Client: The target is a pyridoxamine 5'-phosphate oxidase family protein from Natronomonas.

Target sequence: MHPKIRMSDEEREAFLERNKTLRVATNSSDGYPHNVPVGYHYRDGRVYFPSDERSKKTANIRHDDKVCCIVDEGTAGDDYETLSGVMIQGRATIYDEGEHETMTHDALMDEIFEGEVKDQERYERVDRVVIEVEPENVVAWDFSKVN

Starting binder: MSVPLQLVEMADVNPETMSTDELVDHYGKHVREIMRASEADDRVVAAVAAILREDLSDDPEALERLLPILEEARDEVRAELAR

Predicted starting complex, target first:
């Protein structure tokens, strides 16, 4: 990646904190990559997203914990100077209800929606997990830095 | 905000690996949450029904049990909004 367009550490952290949607790629046993959007929260250098225990992405992570996440801004039809993003390769850990010391499913949902979901009959907790991604390789770009 | 992501989460299963009861439980909880999040918007109701019919094409018992759940969730949300 061209050094001029690389995000600083501070820019990368701010970028991840202000965004709410991430695309997570997981490894299917049949050899196809699986890639879906999720709501996420970034805290203390880690990515968190909720999942159903029975979902394809959760089953894939149980089989192979390596994941690739991407968060990006900008639209291909716009000027290229509006494009920015962060790619994270890392390892995912699945936490059942009560297993993570500070990130419960309810807390994560509140962070993702910033309190927008009101008067819900509590998120149904049965068969839900919190997935934590520990980054191992991070690439961050911001094309607005060109010229 | 959350409705498109909730639809993806609902659909992110392998139905062929699940029993009829498991399918009804999984789709039922998402249907109830999606109806509340969308305020039972007509377009979202139609999208959920289409997804149920497609995903459950090989389990007509699950579909038969889930369509009334969708209708009940829709009606409850609409009744609440009308107050």
């Amino acid at each position: 990646m061209h050094p001029k367009i690389r995000m600083s550490d501070e820019e990368r952290e701010a970028f991840l904190e202000r965004n709410k949607t991430l695309r997570v790629a997981t490894n299917s046993s049949d050899g196809y990559p699986h890639n879906v959007p999720v709501g996420y929260h970034y805290r203390d250098g880690r990515v968190y997203f909720p999942s159903d225990e029975r979902s394809k992405k959760t089953a894939n992570i149980r089989h192979d914990d390596k994941v690739c996440c991407i968060v990006d801004e900008g639209t291909a039809g716009d000027d290229y100077e509006t494009l920015s993003g962060v790619m994270i390769q890392g390892r995912a850990t699945i936490y059942d209800e009560g297993e993570h010391e500070t990130m419960t499913h309810d807390a994560l949902m509140d962070e993702i929606f910033e309190g927008e979901v009101k008067d819900q009959e509590r998120y149904e907790r049965v068969d839900r997990v919190v997935i934590e991604v520990e980054p191992e390789n991070v690439v961050a770009w911001d094309f607005s830095k060109v010229n | 905000m959350s409705v498109p992501l909730q639809l993806v989460e609902m659909a992110d299963v392998n139905p062929e690996t699940m029993s009829t009861d498991e399918l009804v439980d999984h789709y039922g909880k998402h249907v109830r949450e999606i109806m509340r999040a969308s305020e039972a918007d007509d377009r979202v109701v139609a999208a959920v029904a289409a997804i149920l019919r497609e995903d459950l094409s090989d389990d007509p018992e699950a579909l038969e049990r889930l369509l009334p759940i969708l209708e009940e969730a829709r009606d409850e949300v609409r009744a609440e909004l009308a107050r």

Consultant: Every structure and outcome here is a computed prediction, unconfirmed by experiment.

Client: What happens with threonine in place of Asp12 and aspartate in place of Val13 in the binder?

Consultant: This mutant scores below the starting design. Asp12, in the binder's first helix, hydrogen-bonds to the target's His34 and forms a salt bridge with its Lys57, while Val13, in the following loop, only grazes the target. The mutant has no reliably modelled position on the target. Losing the carboxylate may be responsible, but the edits cannot be separated.

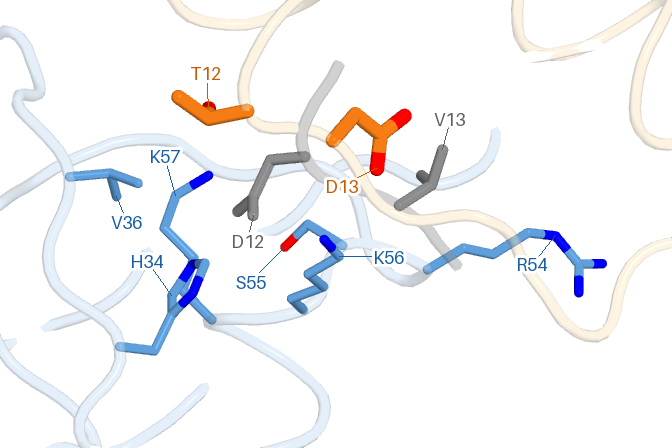
Thr12 and Asp13 overlaid on the earlier pose near the target's His34, Lys56 and Lys57, with old side chains gray, new ones orange and target residues blue. In every panel, a dashed line is a polar contact in that particular model; a bond that most other predictions lack is treated as absent in the text.

Client: And proline in place of Ser2?

Consultant: It is predicted to be tolerated, with no real gain. At the start of the first helix, either residue just brushes the target's Phe113. The starting design stays.

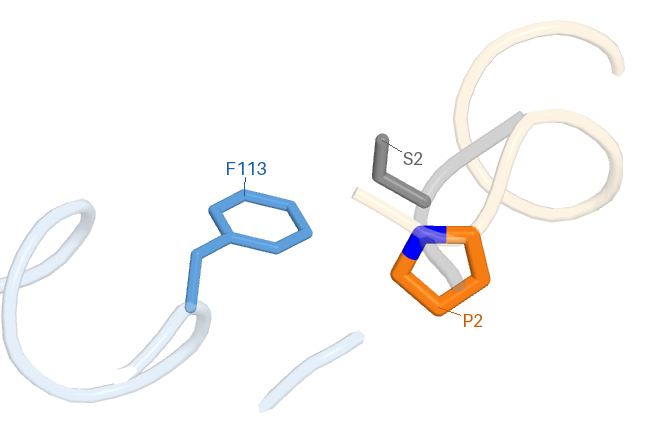
Proline in place of Ser2, with the target's Phe113.

Client: What about leucine in place of Gln6?

Consultant: That is predicted to improve binding greatly. Gln6, in the first helix, has no consistent contact, whereas leucine rests against the target's Phe113, probably shielding its aromatic ring from water. Elsewhere, the binder's Glu9 switches its salt bridge from the target's Lys57 to Arg128, and the binder's Asp25 pairs with the target's Arg54. This becomes the best design so far.

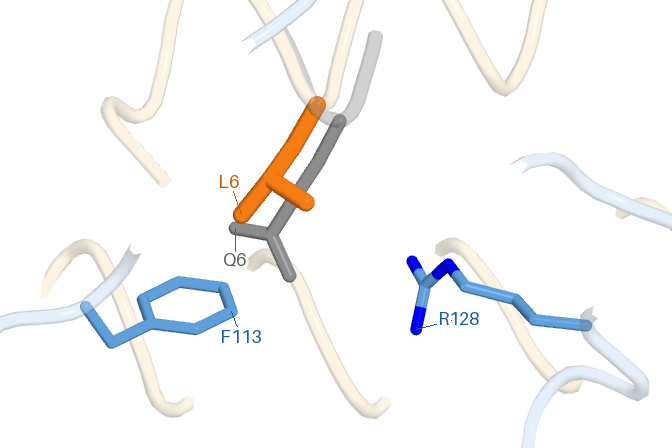
Leucine in place of Gln6, with the target's Phe113 and Arg128.

Client: With Leu6 present, how does proline in place of Ser2 fare?

Consultant: It scores level with the best design so far. Serine here makes no lasting contact and proline lies against the target's Phe113, but the added contact brings no evident benefit. The edit is not kept.

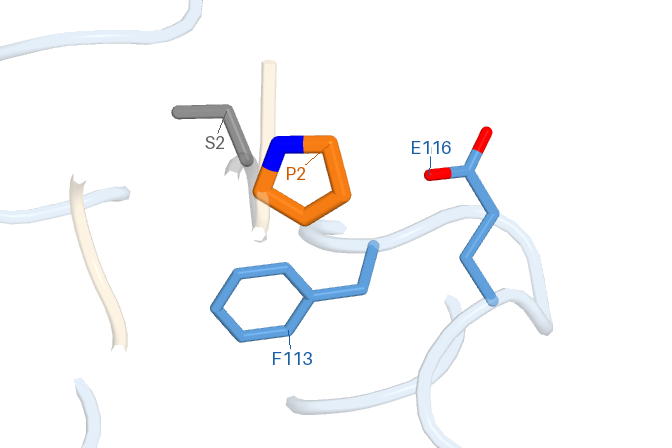
Proline in place of Ser2, beside the target's Phe113 and Glu116.

Client: What does arginine in place of Lys29 do?

Consultant: It is predicted to destabilize the complex severely. Lys29, in the second helix, lies along the target's loop at Glu124 to Val126 and forms a salt bridge with its Asp127. With arginine, no dependable binding arrangement emerges. The charge is unchanged, so the broader guanidinium group may fit poorly, especially with the target's positive Arg54 nearby.

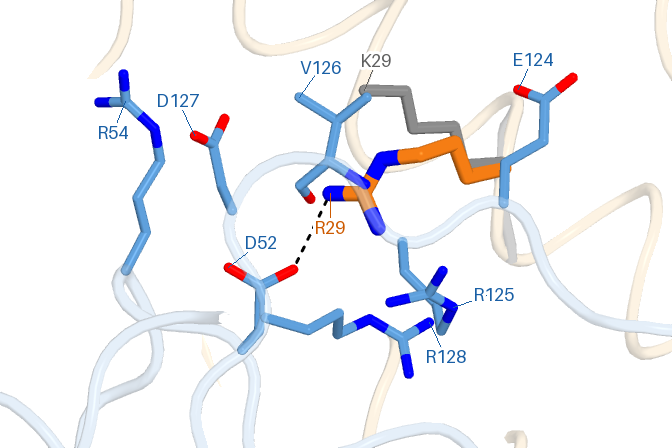
Arginine in place of Lys29, with the target's Arg54 and Glu124 to Arg128.

Client: How about proline in place of Ser2 with glutamate in place of Pro4?

Consultant: The pair is predicted to be tolerated, but no more. Pro2 again meets the target's Phe113, while position 4, in the first helix, stays out of the interface with either side chain. Neither edit is carried forward.

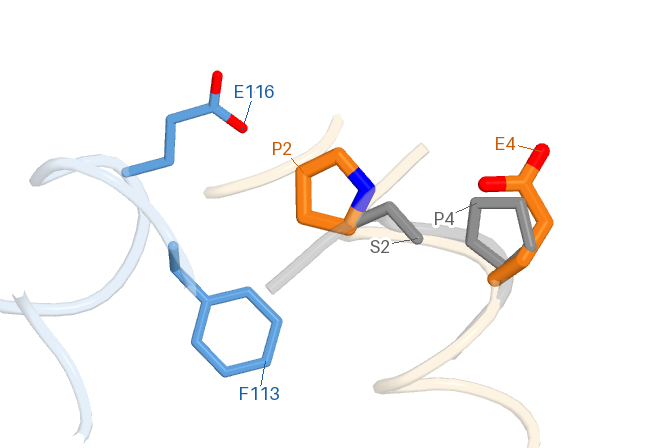
Proline in place of Ser2 and glutamate in place of Pro4, with the target's Phe113 and Glu116.

Client: And glutamate in place of Met1 with tyrosine in place of Asp12?

Consultant: Expect a much weaker binder. Met1, at the chain's tip, lies on the target's Phe113, and Asp12 bonds to the target's His34, Lys56 and Lys57. The mutant's placement is uncertain. A charge beside an aromatic ring could hurt, as could a bulky neutral ring where a small acid sits.

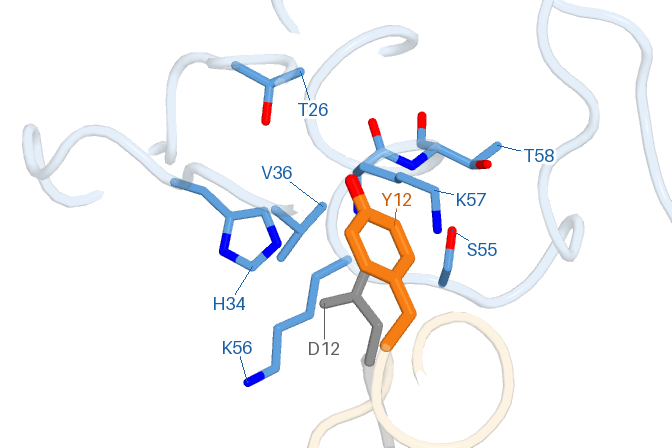
Tyrosine in place of Asp12, overlaid on the earlier pose near the target's His34, Lys56 and Lys57.

Client: What about leucine in place of Met1 and serine in place of Asp12?

Consultant: These are predicted to impair binding sharply, leaving no trustworthy model of the complex. Leucine keeps position 1 hydrophobic, and serine is small and polar but cannot form a salt bridge with the target's Lys57. That suggests charge matters at position 12, though Leu1 may contribute.

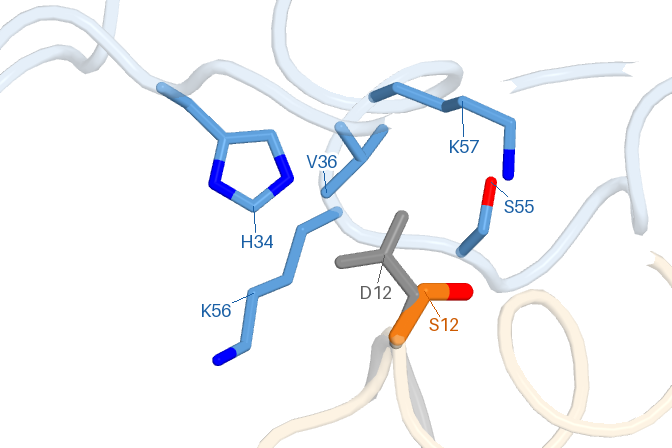
Serine in place of Asp12, overlaid on the earlier pose near the target's His34, Ser55 and Lys57.

Client: What comes of glutamine in place of Asp25 and tryptophan in place of His30?

Consultant: The mutant scores far below the best design so far. In the second helix, Asp25 pairs with the target's Arg54, and His30 hydrogen-bonds to the target's Asp52 while touching its Val126. No convincing arrangement replaces this one. Glutamine removes a charge and tryptophan may crowd the site, so either could be responsible.

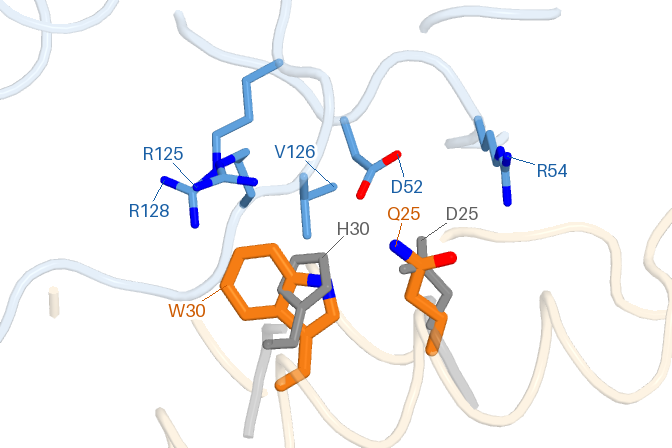
Tryptophan in place of His30 and glutamine in place of Asp25, with the target's Asp52, Arg54 and Val126.

Client: And isoleucine in place of Val8 with leucine in place of Glu33?

Consultant: This is expected to be a weaker binder. Ile8, in the first helix, keeps valine's contacts with the target's Val36 and Pro37. Leu33, in the second, gives up a salt bridge with the target's Arg128 and leans on its polar Gln120 and Glu124. The binder's Leu6 also leaves the target's Phe113. The lost charge pair is a plausible cause, but is not isolated.

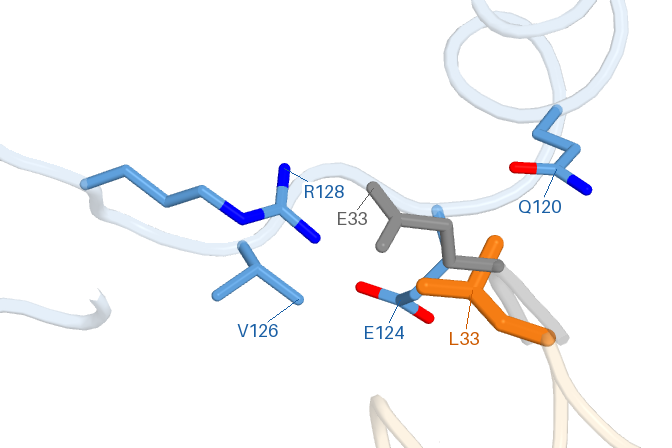
Leucine in place of Glu33, with the target's Gln120, Glu124 and Arg128.

Client: How do tryptophan in place of Asp12 and serine in place of Arg36 fare?

Consultant: They are predicted to be highly damaging, and where the binder sits becomes unclear. Arg36, in the second helix, only skims the target's Gln120. Suspicion therefore falls more on position 12, where a large indole cannot reproduce aspartate's interactions with the target's His34 and Lys57.

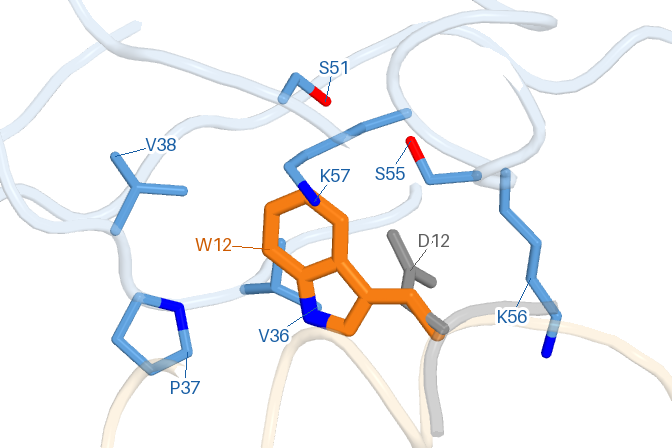
Tryptophan in place of Asp12, overlaid on the earlier pose near the target's Val36, Ser55 and Lys57.

Client: What about leucine in place of Asp12 and asparagine in place of Glu22?

Consultant: Binding is predicted to be badly impaired, again without a credible placement. Glu22, in the second helix, has only glancing contact with the target's Arg54. Leucine resembles aspartate in shape but offers neither charge nor side-chain hydrogen bonds, so shape alone seems insufficient, with the caveat of the accompanying edit.

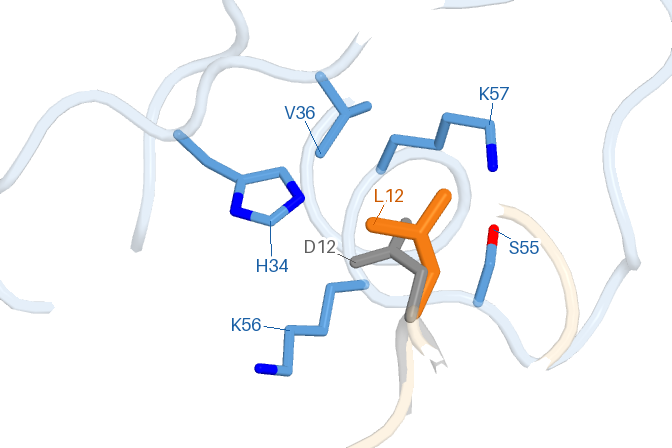
Leucine in place of Asp12, overlaid on the earlier pose near the target's His34, Lys56 and Lys57.

Client: And proline in place of Ser2 with asparagine in place of Asp55?

Consultant: Together they are predicted to stabilize the complex, and both are kept. Pro2 gains a faint contact with the target's Phe113, while position 55, in the third helix, has no regular contact before or after. The binder's Asn14, Thr17 and Met18 now engage the target's Arg54, as the binder's Asp25 lets go. Proline alone makes no difference, which hints at Asn55 or the combination, but their own contacts do not explain the gain.

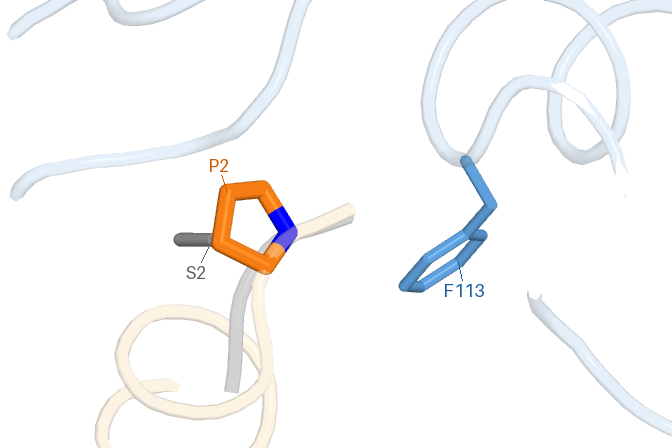
Proline in place of Ser2, next to the target's Phe113.

Client: What happens with arginine in place of Glu9?

Consultant: The result is expected to be a far weaker binder. Glu9 hydrogen-bonds to the backbone of the target's Asp52 and forms a salt bridge with its Arg128. The mutant finds no well-defined position, probably because the reversed charge turns attraction to that arginine into repulsion.

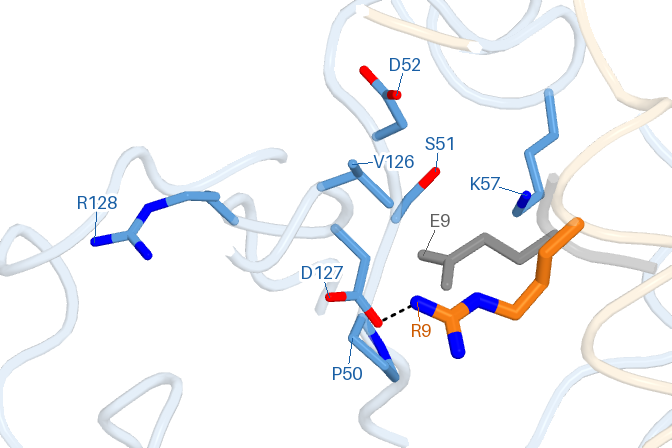
Arginine in place of Glu9, with the target's Asp52, Lys57 and Arg128.

Client: How about leucine in place of Val8?

Consultant: It scores about the same as the best design so far. Both side chains sit against the target's Pro37, and contacts shift around the binder's Pro2 and Leu5 without net benefit. The site appears to accept a slightly larger hydrophobic group, but Val8 stays.

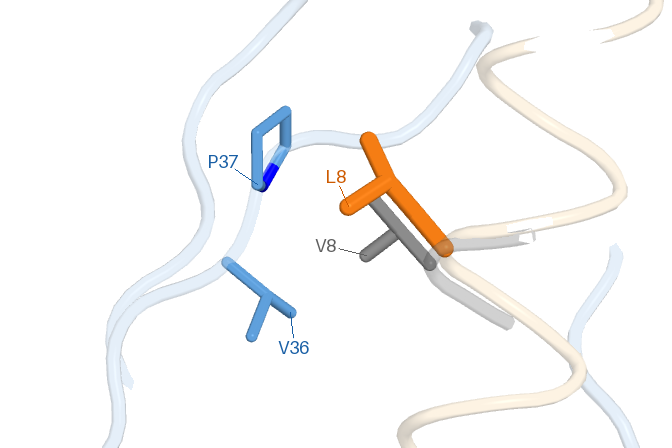
Leucine in place of Val8, with the target's Val36 and Pro37.

Client: And tyrosine in place of Pro15 with alanine in place of Ser57?

Consultant: This pair is predicted to be advantageous, and both edits are carried forward. Both are in binder loops. Tyr15 lightly touches the target's Lys56, where proline has no persistent contact, and position 57 stays off the interface. The binder's Thr17 loses its hydrogen bond to the target's Arg54. These contacts explain little, and neither edit can be credited alone.

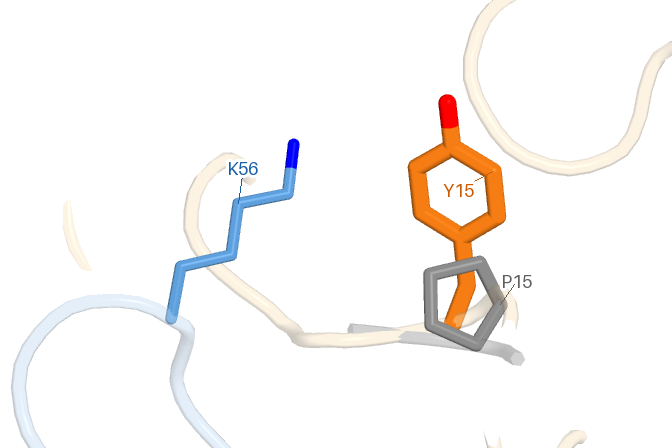
Tyrosine in place of Pro15, with the target's Lys56.

Client: What about asparagine in place of His30 and glycine in place of Asp58?

Consultant: The mutant scores below the best design so far. The shorter Asn30 loses histidine's hydrogen bond to the target's Asp52 and scarcely reaches its Val126, and the binder's Leu6 slips off the target's Phe113. Position 58 contacts the target in neither form, so Asn30 is the likelier cause, though glycine could loosen its loop.

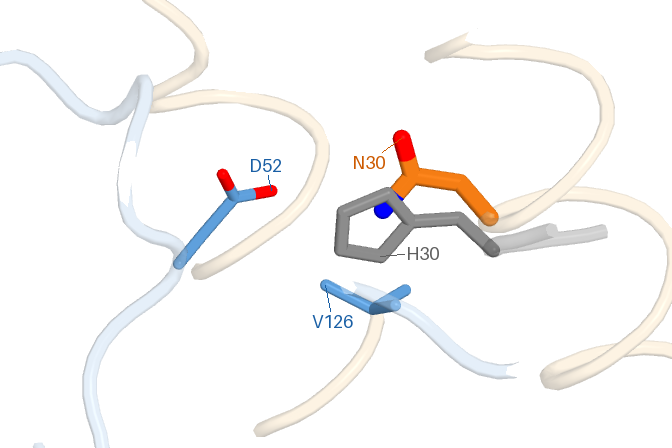
Asparagine in place of His30, with the target's Asp52 and Val126.

Client: Which design is best overall?

Consultant: The one carrying Pro2, Leu6, Tyr15, Asn55 and Ala57. It is expected to be a much stronger binder than the start, and its interface is modelled with confidence.

Final sequence: MPVPLLLVEMADVNYETMSTDELVDHYGKHVREIMRASEADDRVVAAVAAILRENLADDPEALERLLPILEEARDEVRAELAR

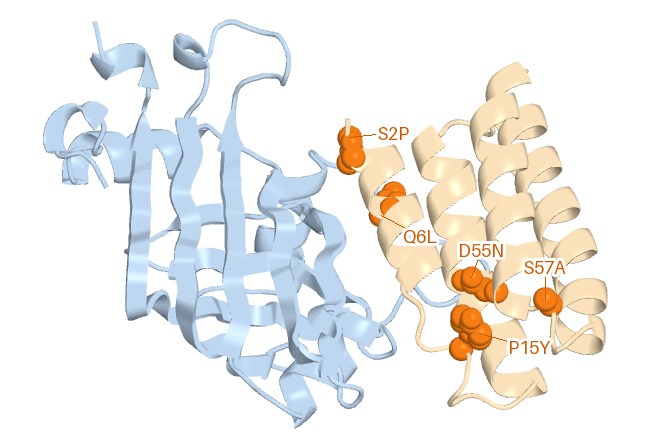
The final complex, with the target pale blue, the binder pale orange and side chains that differ from the start as orange spheres.

Client: What does this target want from a binder?

Consultant: The predictions favor hydrophobic contact flanked by well-matched polar groups. On the binder's first helix, leucine at position 6 covers the target's Phe113 and Val117 and gives the clearest gain, while Leu5 and valine or leucine at position 8 meet the target's Pro37. Acids are favored at position 9, facing the target's Arg128, and position 12, facing its His34 and Lys57.

On the second helix, they favor Lys29 for the target's Asp127, His30 for its Asp52, and Glu33 for its Arg128. Binder positions 2 and 4 look more forgiving.

Avoid a positive charge at position 9 and arginine at 29. Replacing Asp12, His30 or Glu33 also looks unfavorable, although that evidence comes entirely from paired edits.